The binder covers a patch of strands and adjoining loops on a bacterial LTD domain-containing protein. It is a mixed surface, where aromatic rings lie among glycines, serines and a few charged side chains.

The target sequence is MKFKRLPALVGLSFALFGFKGQASLLINEVDYDQPGSDTAEFIELFNAGNTSLDLFGYSLSLINGNSGAIYRSFDLPDLQLQAGAYFVLCGDSANVINCDLNVSPASNLIQNGAPDALALFFGASQIDSLSYEGSVAGFTEGSGAGLVDSATVAYLGLSRWPNGADSDSNNADFAQACITPGMANTDRTSGCTDPVVVPPIGVPEPAAWLLLGAGLVLLRGPRGRCLHEADGLRTTVGHEPKRRL

The starting design, a helical minibinder of 74 residues, is DDEEILRLFQPHLSPEDFAELRDIVDTSDSDEIFIAFLNATAMVKAQGKLSPEALARITQAIRARQLQKRAEAQ

Computed backbone of the complex, before any changes:
């Protein structure tokens, strides 16, 4: 157990700034709490530097604030992240747009308990950290007091404002705002919408199965034949598989 | 390699803590071993007696381990 937690005593002197002259990879946004089940959790990283950054060798760790130990760690892929670009880790890429790395589990990826923390490492060197709902020794920059996501309002998260702001104080740099995974943060806190594109209302979904259905009708002729774009017109039957598959 | 990393930690850990770390290295998968090395690094840094050179050797060895993991995944 001792090696699954960071000692609380380390963090003070190692809120671990100071990689000036390297690309400034930051934890920029997190959404760890949502109405209902937490099935759309993500962590957004931002290259705030002026040069591209090789993500290999970086990892993102999740810290339990009661034990002080890392409970999950994810290696970043062998990828060049351009200056000013974002990298998103998510639990379920079906629910989070712009997710670059889908990790596990798909739900309850990030602990909501007060307090908890995130840390970005290069090898064993801590690069950036964020605690929320309080302070976690070794993983808080300044204070994490007052930083709370929302269990009741959809599409709110915690994000740096202005985008990429890093004054070495978590509760000065982060605030609740509408989520923007893979994009620049905003200061908007109301009227947040699902960033996923929603089909227009009143237009039938133009789907392959509509085209397939029409084709089946055309191909069937009297009964039971398959897919031709010719005039034939007898379709199938819907879902019934016997045939054709 | 993991044995070299263990040797680098050994002078800085109690016999009990070293035995725990070795057990994790002997019985766990690569990701759990890495988490244990990160937690052990933080523990030895907190002691306040670790020279910058010793810390550099530890962190460089852990980085080399992760580099080898990258090479094996390709």
């Amino acid at each position: 157990m001792k090696f699954k937690r960071l000692p609380a005593l380390v963090g003070l002197s190692f809120a671990l700034f100071g990689f000036k002259g390297q690309a400034s990879l930051l934890i920029n946004e997190v959404d760890y709490d949502q109405p209902g089940s937490d099935t759309a959790e993500f962590i957004e990283l931002f290259n705030a530097g002026n040069t591209s950054l090789d993500l290999f060798g970086y990892s993102l760790s999740l810290i339990n604030g009661n034990s002080g130990a890392i409970y999950r760690s994810f290696d970043l892929p062998d990828l060049q992240l351009q200056a000013g670009a974002y990298f998103v880790l998510c639990g379920d890429s079906a629910n989070v747009i712009n997710c670059d790395l889908n990790v596990s589990p798909a739900s309850n990826l990030i602990q909501n308990g007060a307090p908890d923390a995130l840390a970005l490492f290069f090898g064993a060197s801590q690069i950036d950290s964020l605690s929320y709902e309080g302070s976690v020794a070794g993983f808080t920059e300044g204070s994490g007091a007052g930083l709370v996501d929302s269990a009741t309002v959809a599409y709110l998260g915690l994000s740096r404002w202005p985008n990429g702001a890093d004054s070495d104080s978590n509760n000065a740099d982060f605030a609740q705002a509408c989520i923007t995974p893979g994009m620049a943060n905003t200061d908007r806190t109301s009227g947040c919408t699902d960033p996923v594109v929603v089909p227009p209302i009143g237009v039938p979904e133009p789907a392959a199965w509509l085209l397939l259905g029409a084709g089946l009708v055309l191909l069937r002729g009297p009964r039971g034949r398959c897919l031709h774009e010719a005039d034939g017109l007898r379709t199938t039957v819907g879902h019934e598989p016997k045939r054709r598959l | 390699d993991d044995e070299e990393i263990l040797r680098l930690f050994q002078p800085h850990l109690s016999p009990e803590d070293f035995a725990e770390l070795r057990d994790i290295v002997d019985t766990s998968d690569s990701d759990e071993i890495f988490i244990a090395f990160l937690n052990a690094t933080a523990m030895v840094k907190a002691q306040g007696k670790l020279s910058p050179e010793a810390l550099a050797r530890i962190t460089q060895a852990i980085r080399a381990r992760q580099l080898q993991k990258r090479a094996e995944a390709q």

Every structure and binding outcome here is a prediction, with no laboratory measurement behind it.

## N39D

What does a negative charge do in the binder's third helix, with N39D? It is predicted to weaken binding. Asn39 rests against the target's Phe3, whereas the aspartate variant cannot be placed reliably on the target. The two side chains are similar in shape, so the cost may lie in putting a charge beside a nonpolar ring.

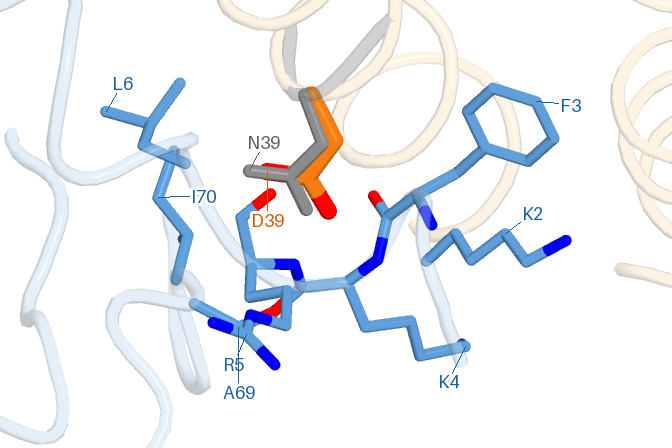
N39D is overlaid on the earlier pose near target Phe3, Ala69 and Ile70, with the old side chain gray, the new one orange and target residues blue. Throughout, dashed lines are the polar contacts of just the one model drawn; some don't hold up in repeat predictions, and the text doesn't count them.

## A42L

Does more nonpolar bulk a turn further along, with A42L, make a difference? Predicted affinity is about unchanged, and the start remains the running best. Ala42 has no consistent partner on the target, and the variant's placement is too uncertain to show whether leucine finds one.

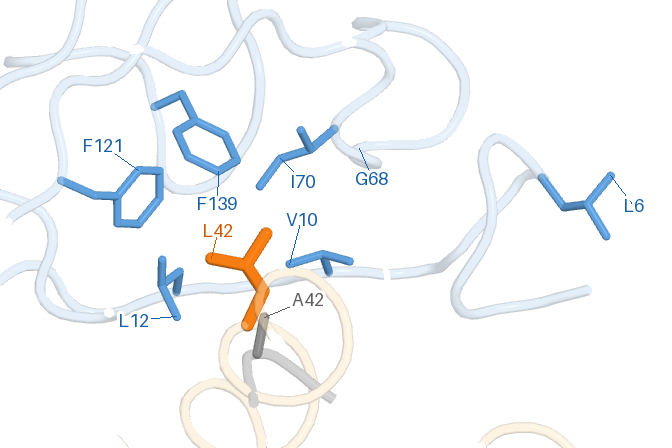
A42L is shown with target residues including Ile70, Phe121 and Phe139.

## A40F

What about an aromatic ring in the same helix, with A40F? This variant is a poorer predicted binder. Ala40 lies against target Phe3, and although two rings can pack well together, no dependable arrangement of the complex emerges. Perhaps the space is too tight for phenylalanine.

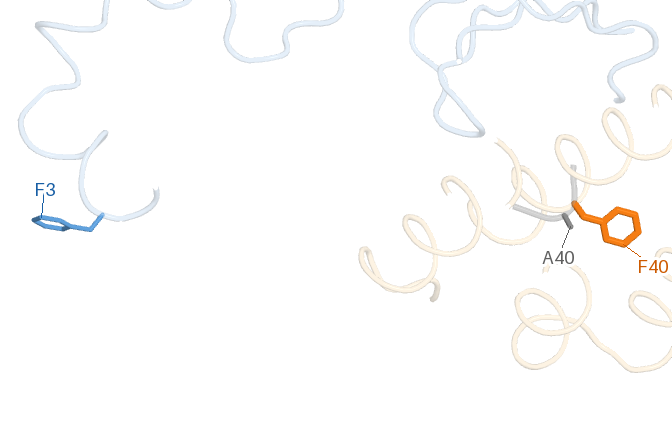
A40F is shown with target Phe3.

## A40G

And if A40G removes that side chain altogether? Predicted affinity falls. The methyl group that meets target Phe3 is gone, and the binding geometry becomes uncertain. Glycine also tends to loosen helices, so alanine may offer a useful compromise of small size and helix stability.

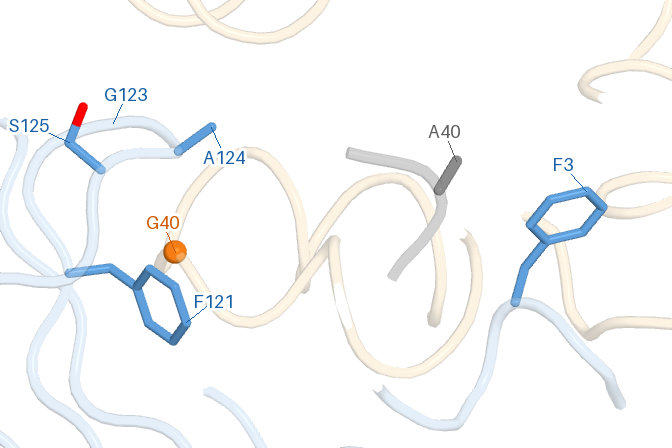
A40G is overlaid on the earlier pose, with target residues including Phe3, Phe121 and Ala124.

## K45A

What happens when K45A trims a lysine from the third helix? The result is a predicted loss, so the start is still the running best. Binder Lys45 makes no lasting contact with the target, and the variant has no trustworthy placement, which leaves the cause open.

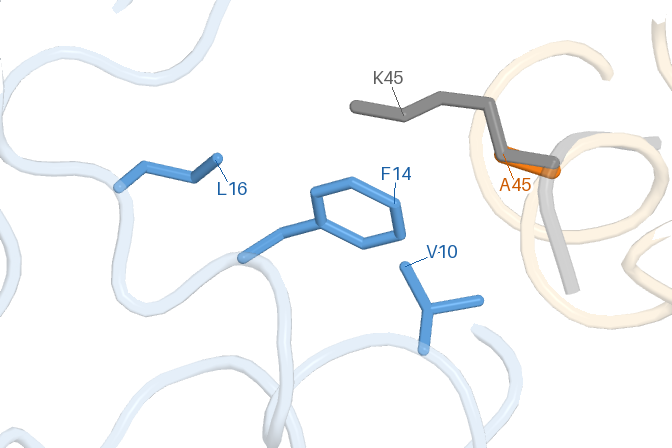
K45A is overlaid on the earlier pose, with target Val10, Phe14 and Leu16.

## R63L

How does the fourth helix respond when R63L trades a charge for a branched hydrocarbon? Predicted affinity rises sharply, and this variant becomes the running best. Arg63 leans on target Phe122, while leucine reaches both Phe122 and Gly123. A ring and a bare stretch of loop backbone plausibly suit a nonpolar neighbor, which is cheaper to bury than a charge.

The binder also moves, parting its Phe34 from target Ser59 and costing its Arg70 the packing against target Asp78, so the effect may not be purely local.

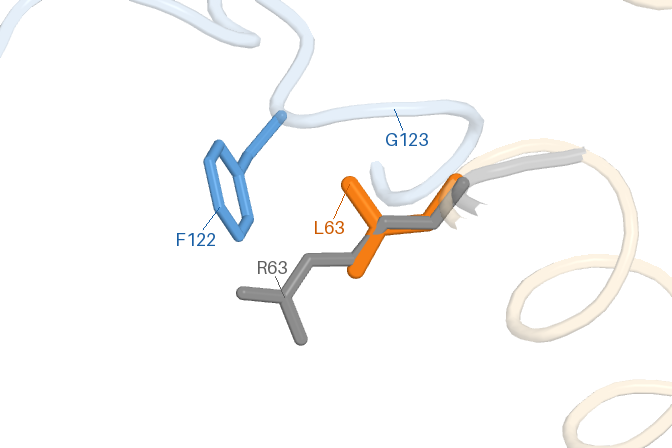
R63L is shown with target Phe122 and Gly123, the earlier binder superimposed on the new pose.

## Q66M

What follows from a nonpolar side chain one turn on, with Q66M? The mutation is predicted to diminish binding and is not kept. Gln66 only grazes target Phe56 and Asp75. Methionine settles against target Gly57, and binder Phe34 regains target Ser59. These added contacts give no clear account of the loss, a reminder that touching more of the target need not help.

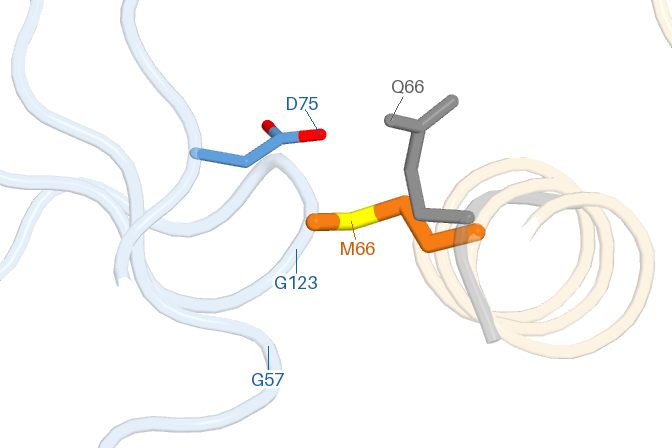
Q66M is shown with target Gly57, Asp75 and Gly123, the earlier binder superimposed on the new pose.

## L67A

What if L67A shortens the next residue? It brings a large predicted gain and joins R63L in the running best. Leucine and alanine both contact target Phe56, but the binder sits differently. Its Thr41 and Leu55 now meet target Ala124 in place of its Thr59, and its Phe34 returns to target Ser59. Binder Asp31 is also no longer close to the like charge of target Asp75. The smaller side chain may allow the whole face to seat more comfortably.

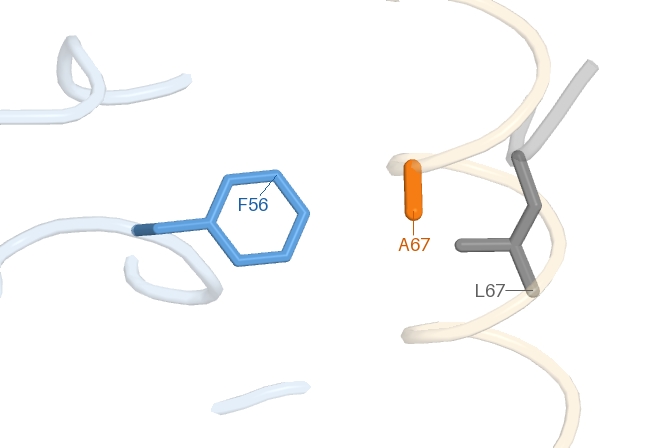
L67A is shown with target Phe56.

## Q66K

How does a positive charge fare in the fourth helix, with Q66K? It is predicted to strengthen binding and is carried forward. In the design carrying L67A, Gln66 hydrogen-bonds to target Asp75. Lysine turns that into a salt bridge and also lies along target Phe56 and Gly57, although binder Arg70 gives up a hydrogen bond to the backbone of target Leu76. A hydrocarbon stem with a charged tip seems well matched to a ring beside an acid.

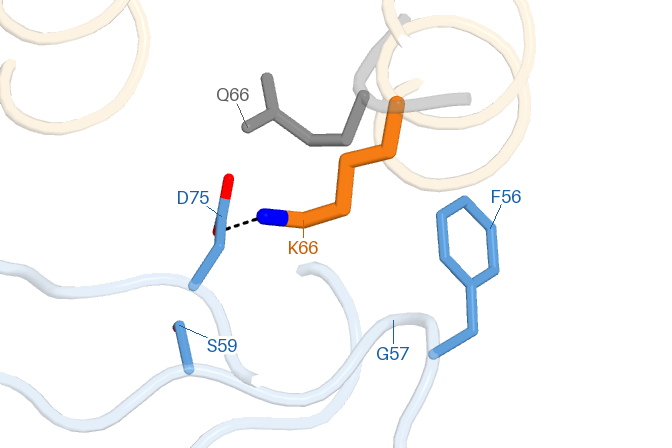
Q66K is shown with target Phe56, Gly57, Ser59 and Asp75.

## K66M

What happens if K66M keeps a long side chain but drops the charge? Predicted binding holds roughly level, and lysine stays. Methionine loses the bridge to target Asp75 but retains the contacts with Phe56 and Gly57 as the binder shifts, suggesting that the charge is dispensable here. In the earlier Q66M variant, with Leu67 still present, methionine meets only Gly57, so its value may depend on its neighbors.

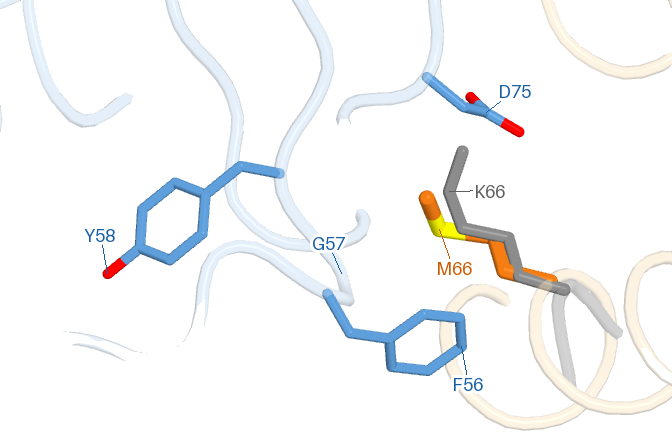
K66M is shown with target Phe56, Gly57, Tyr58 and Asp75, the earlier binder superimposed on the new pose.

## I58T

What does a smaller, polar residue do earlier in the fourth helix, with I58T? It makes a poorer predicted binder. Ile58 only brushes target Ala124, and threonine contacts it more fully. Elsewhere, some contacts appear, such as binder Ala42 with target Phe139, while binder Phe34, Ile35 and Thr41 lose target Ser73, Arg72 and Ala124 respectively. Isoleucine may help hold the binder's helices in register.

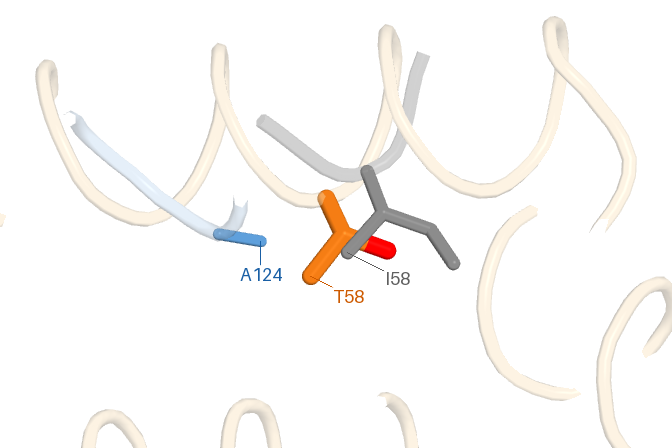
I58T is shown with target Ala124, the earlier binder superimposed on the new pose.

## L63T

And threonine in place of leucine, with L63T? Predicted affinity falls. Leu63 spans target Gly57, Phe122 and Gly123. In a shifted complex, threonine keeps only Gly123 and adds a hydrogen bond to the backbone of target Ala124. That bond apparently cannot repay the lost packing. Together with the arginine comparison, this suggests a preference for nonpolar bulk.

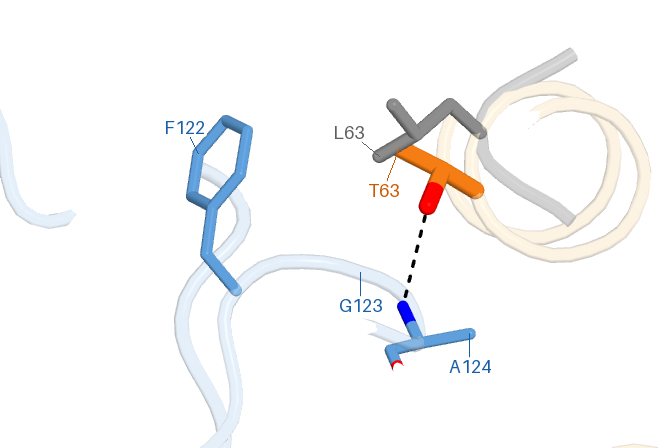
L63T is shown with target Phe122, Gly123 and Ala124, the earlier binder superimposed on the new pose.

## R70Y

How does R70Y, near the end of the fourth helix, compare? It leaves predicted affinity much the same, and arginine is retained. Arg70 lies against target Phe56 and forms a salt bridge with target Asp78. Tyrosine contacts both and hydrogen-bonds to Asp78, so its ring and hydroxyl may stand in for arginine's stem and tip.

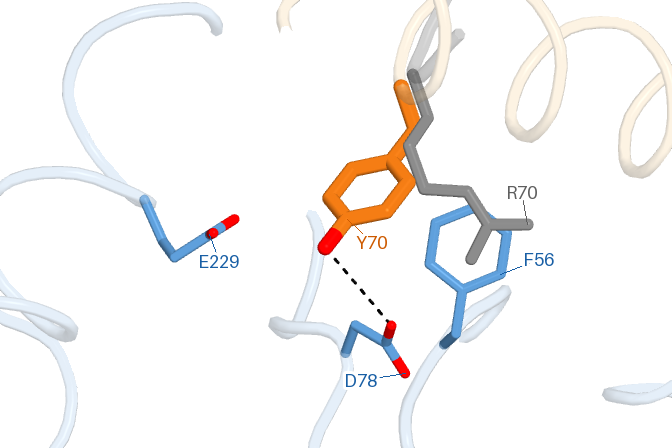
R70Y is shown with target Phe56, Asp78 and Glu229, the earlier binder superimposed on the new pose.

## F34H

Back in the third helix, what comes of a more polar ring, with F34H? There is no clear predicted gain or loss, so the running best stands. Phe34 covers target Ser59 and Ser73, while histidine only skims these and Asp75. Binder Leu38 loses target Ala124, but binder Lys66 gains a hydrogen bond to the backbone of target Gly57, and the changes may offset each other.

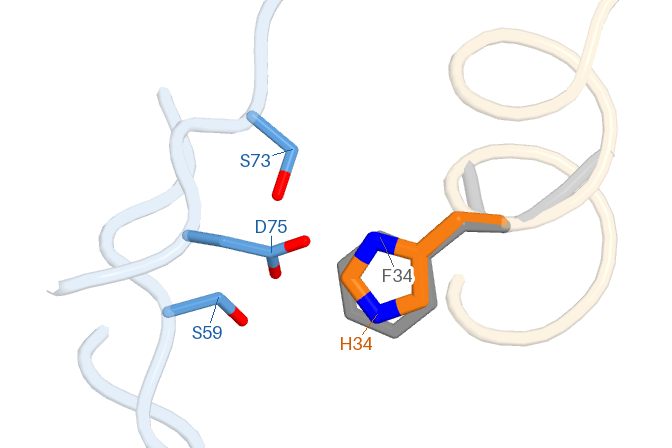
F34H is shown with target Ser59, Ser73 and Asp75, the earlier binder superimposed on the new pose.

## N39M

What about exchanging an amide for a flexible nonpolar chain, with N39M? This is predicted to weaken binding greatly. In the running best, Asn39 nestles against target Ala69 and Ile70 and hydrogen-bonds to the Ile70 backbone. Methionine lacks the amide for that bond, and its variant cannot be positioned with any certainty. Since aspartate also fares poorly, though in the starting design, a compact, neutral, polar residue seems preferred.

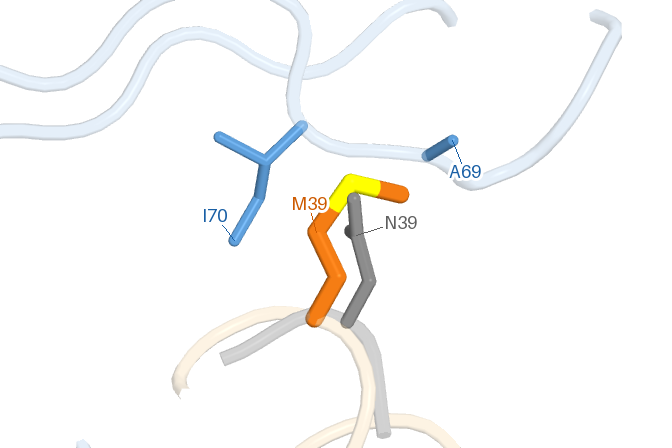
N39M is overlaid on the earlier pose, with target Ala69 and Ile70.

## R70K

Does the kind of positive side chain matter, as R70K tests? Predicted affinity stays about where it is, and the mutation is not adopted. Lysine preserves the contact with target Phe56 and the salt bridge to Asp78, and also rests against that aspartate. All three residues tried here combine a nonpolar body with a polar end, which may be why they perform alike.

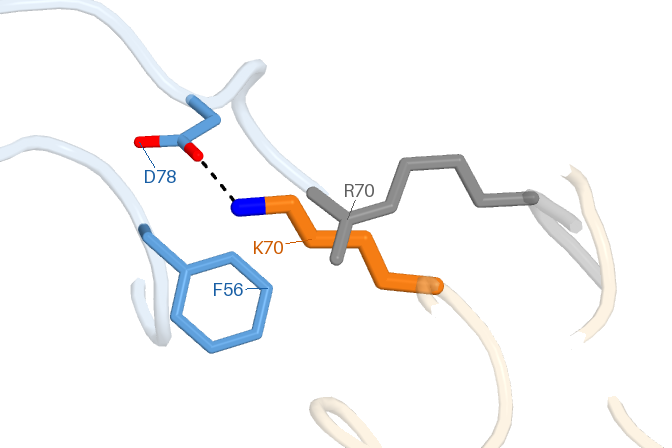
R70K is shown with target Phe56 and Asp78.

## F34L

What happens when F34L replaces a ring with a branched chain? The variant is a comparable predicted binder, and phenylalanine stays. Leucine gives up target Ser59 and Ser73 and only just reaches Asp75. Binder Ile58 meets target Ala124 as binder Leu38 leaves it, and binder Lys66 again bonds to the backbone of target Gly57. As with histidine, small adjustments elsewhere may compensate.

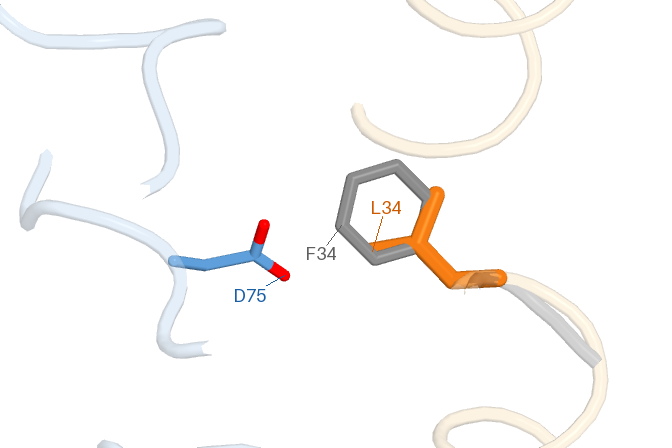
F34L is shown with target Asp75, the earlier binder superimposed on the new pose.

## What this target wants

The best design overall carries R63L, Q66K and L67A. It is a far better predicted binder than the start, and its interface is modelled with confidence.

Its sequence is DDEEILRLFQPHLSPEDFAELRDIVDTSDSDEIFIAFLNATAMVKAQGKLSPEALARITQAILARKAQKRAEAQ

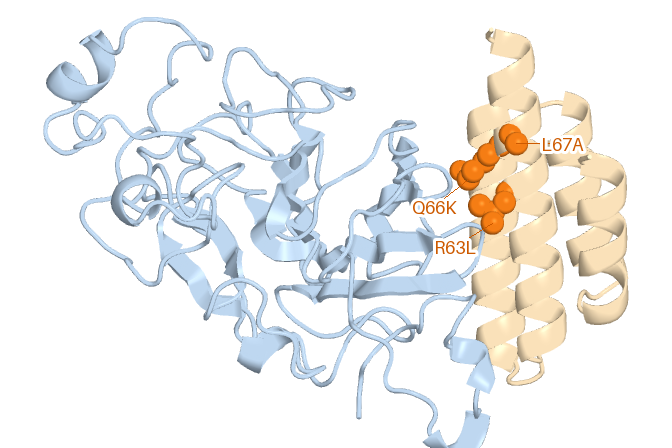
The whole complex shows the target in pale blue and the binder in pale orange, with the R63L, Q66K and L67A side chains as orange spheres.

The binder's third and fourth helices carry the interface. On the fourth, the predictions favor nonpolar leucine at 63 against target Gly57, Phe122 and Gly123, and small alanine at 67 beside target Phe56. With that alanine present, they favor a long side chain at 66, lysine or methionine, across target Phe56 and Gly57. Position 70 accepts arginine, lysine or tyrosine, each linking target Phe56 and Asp78.

On the third helix, they favor asparagine at 39, bonded to the backbone of target Ile70, while 34 tolerates phenylalanine, histidine or leucine. Binder Ile35 and Leu38 also cover target Ile70, and binder Thr41, Leu55, Thr59 and Ile62 gather around target Ala124, though none of these is varied here.

The predictions argue against aspartate or methionine at 39, threonine at 58, arginine or threonine at 63, and leucine at 67. In the starting design, they also disfavor phenylalanine or glycine at 40 and alanine at 45.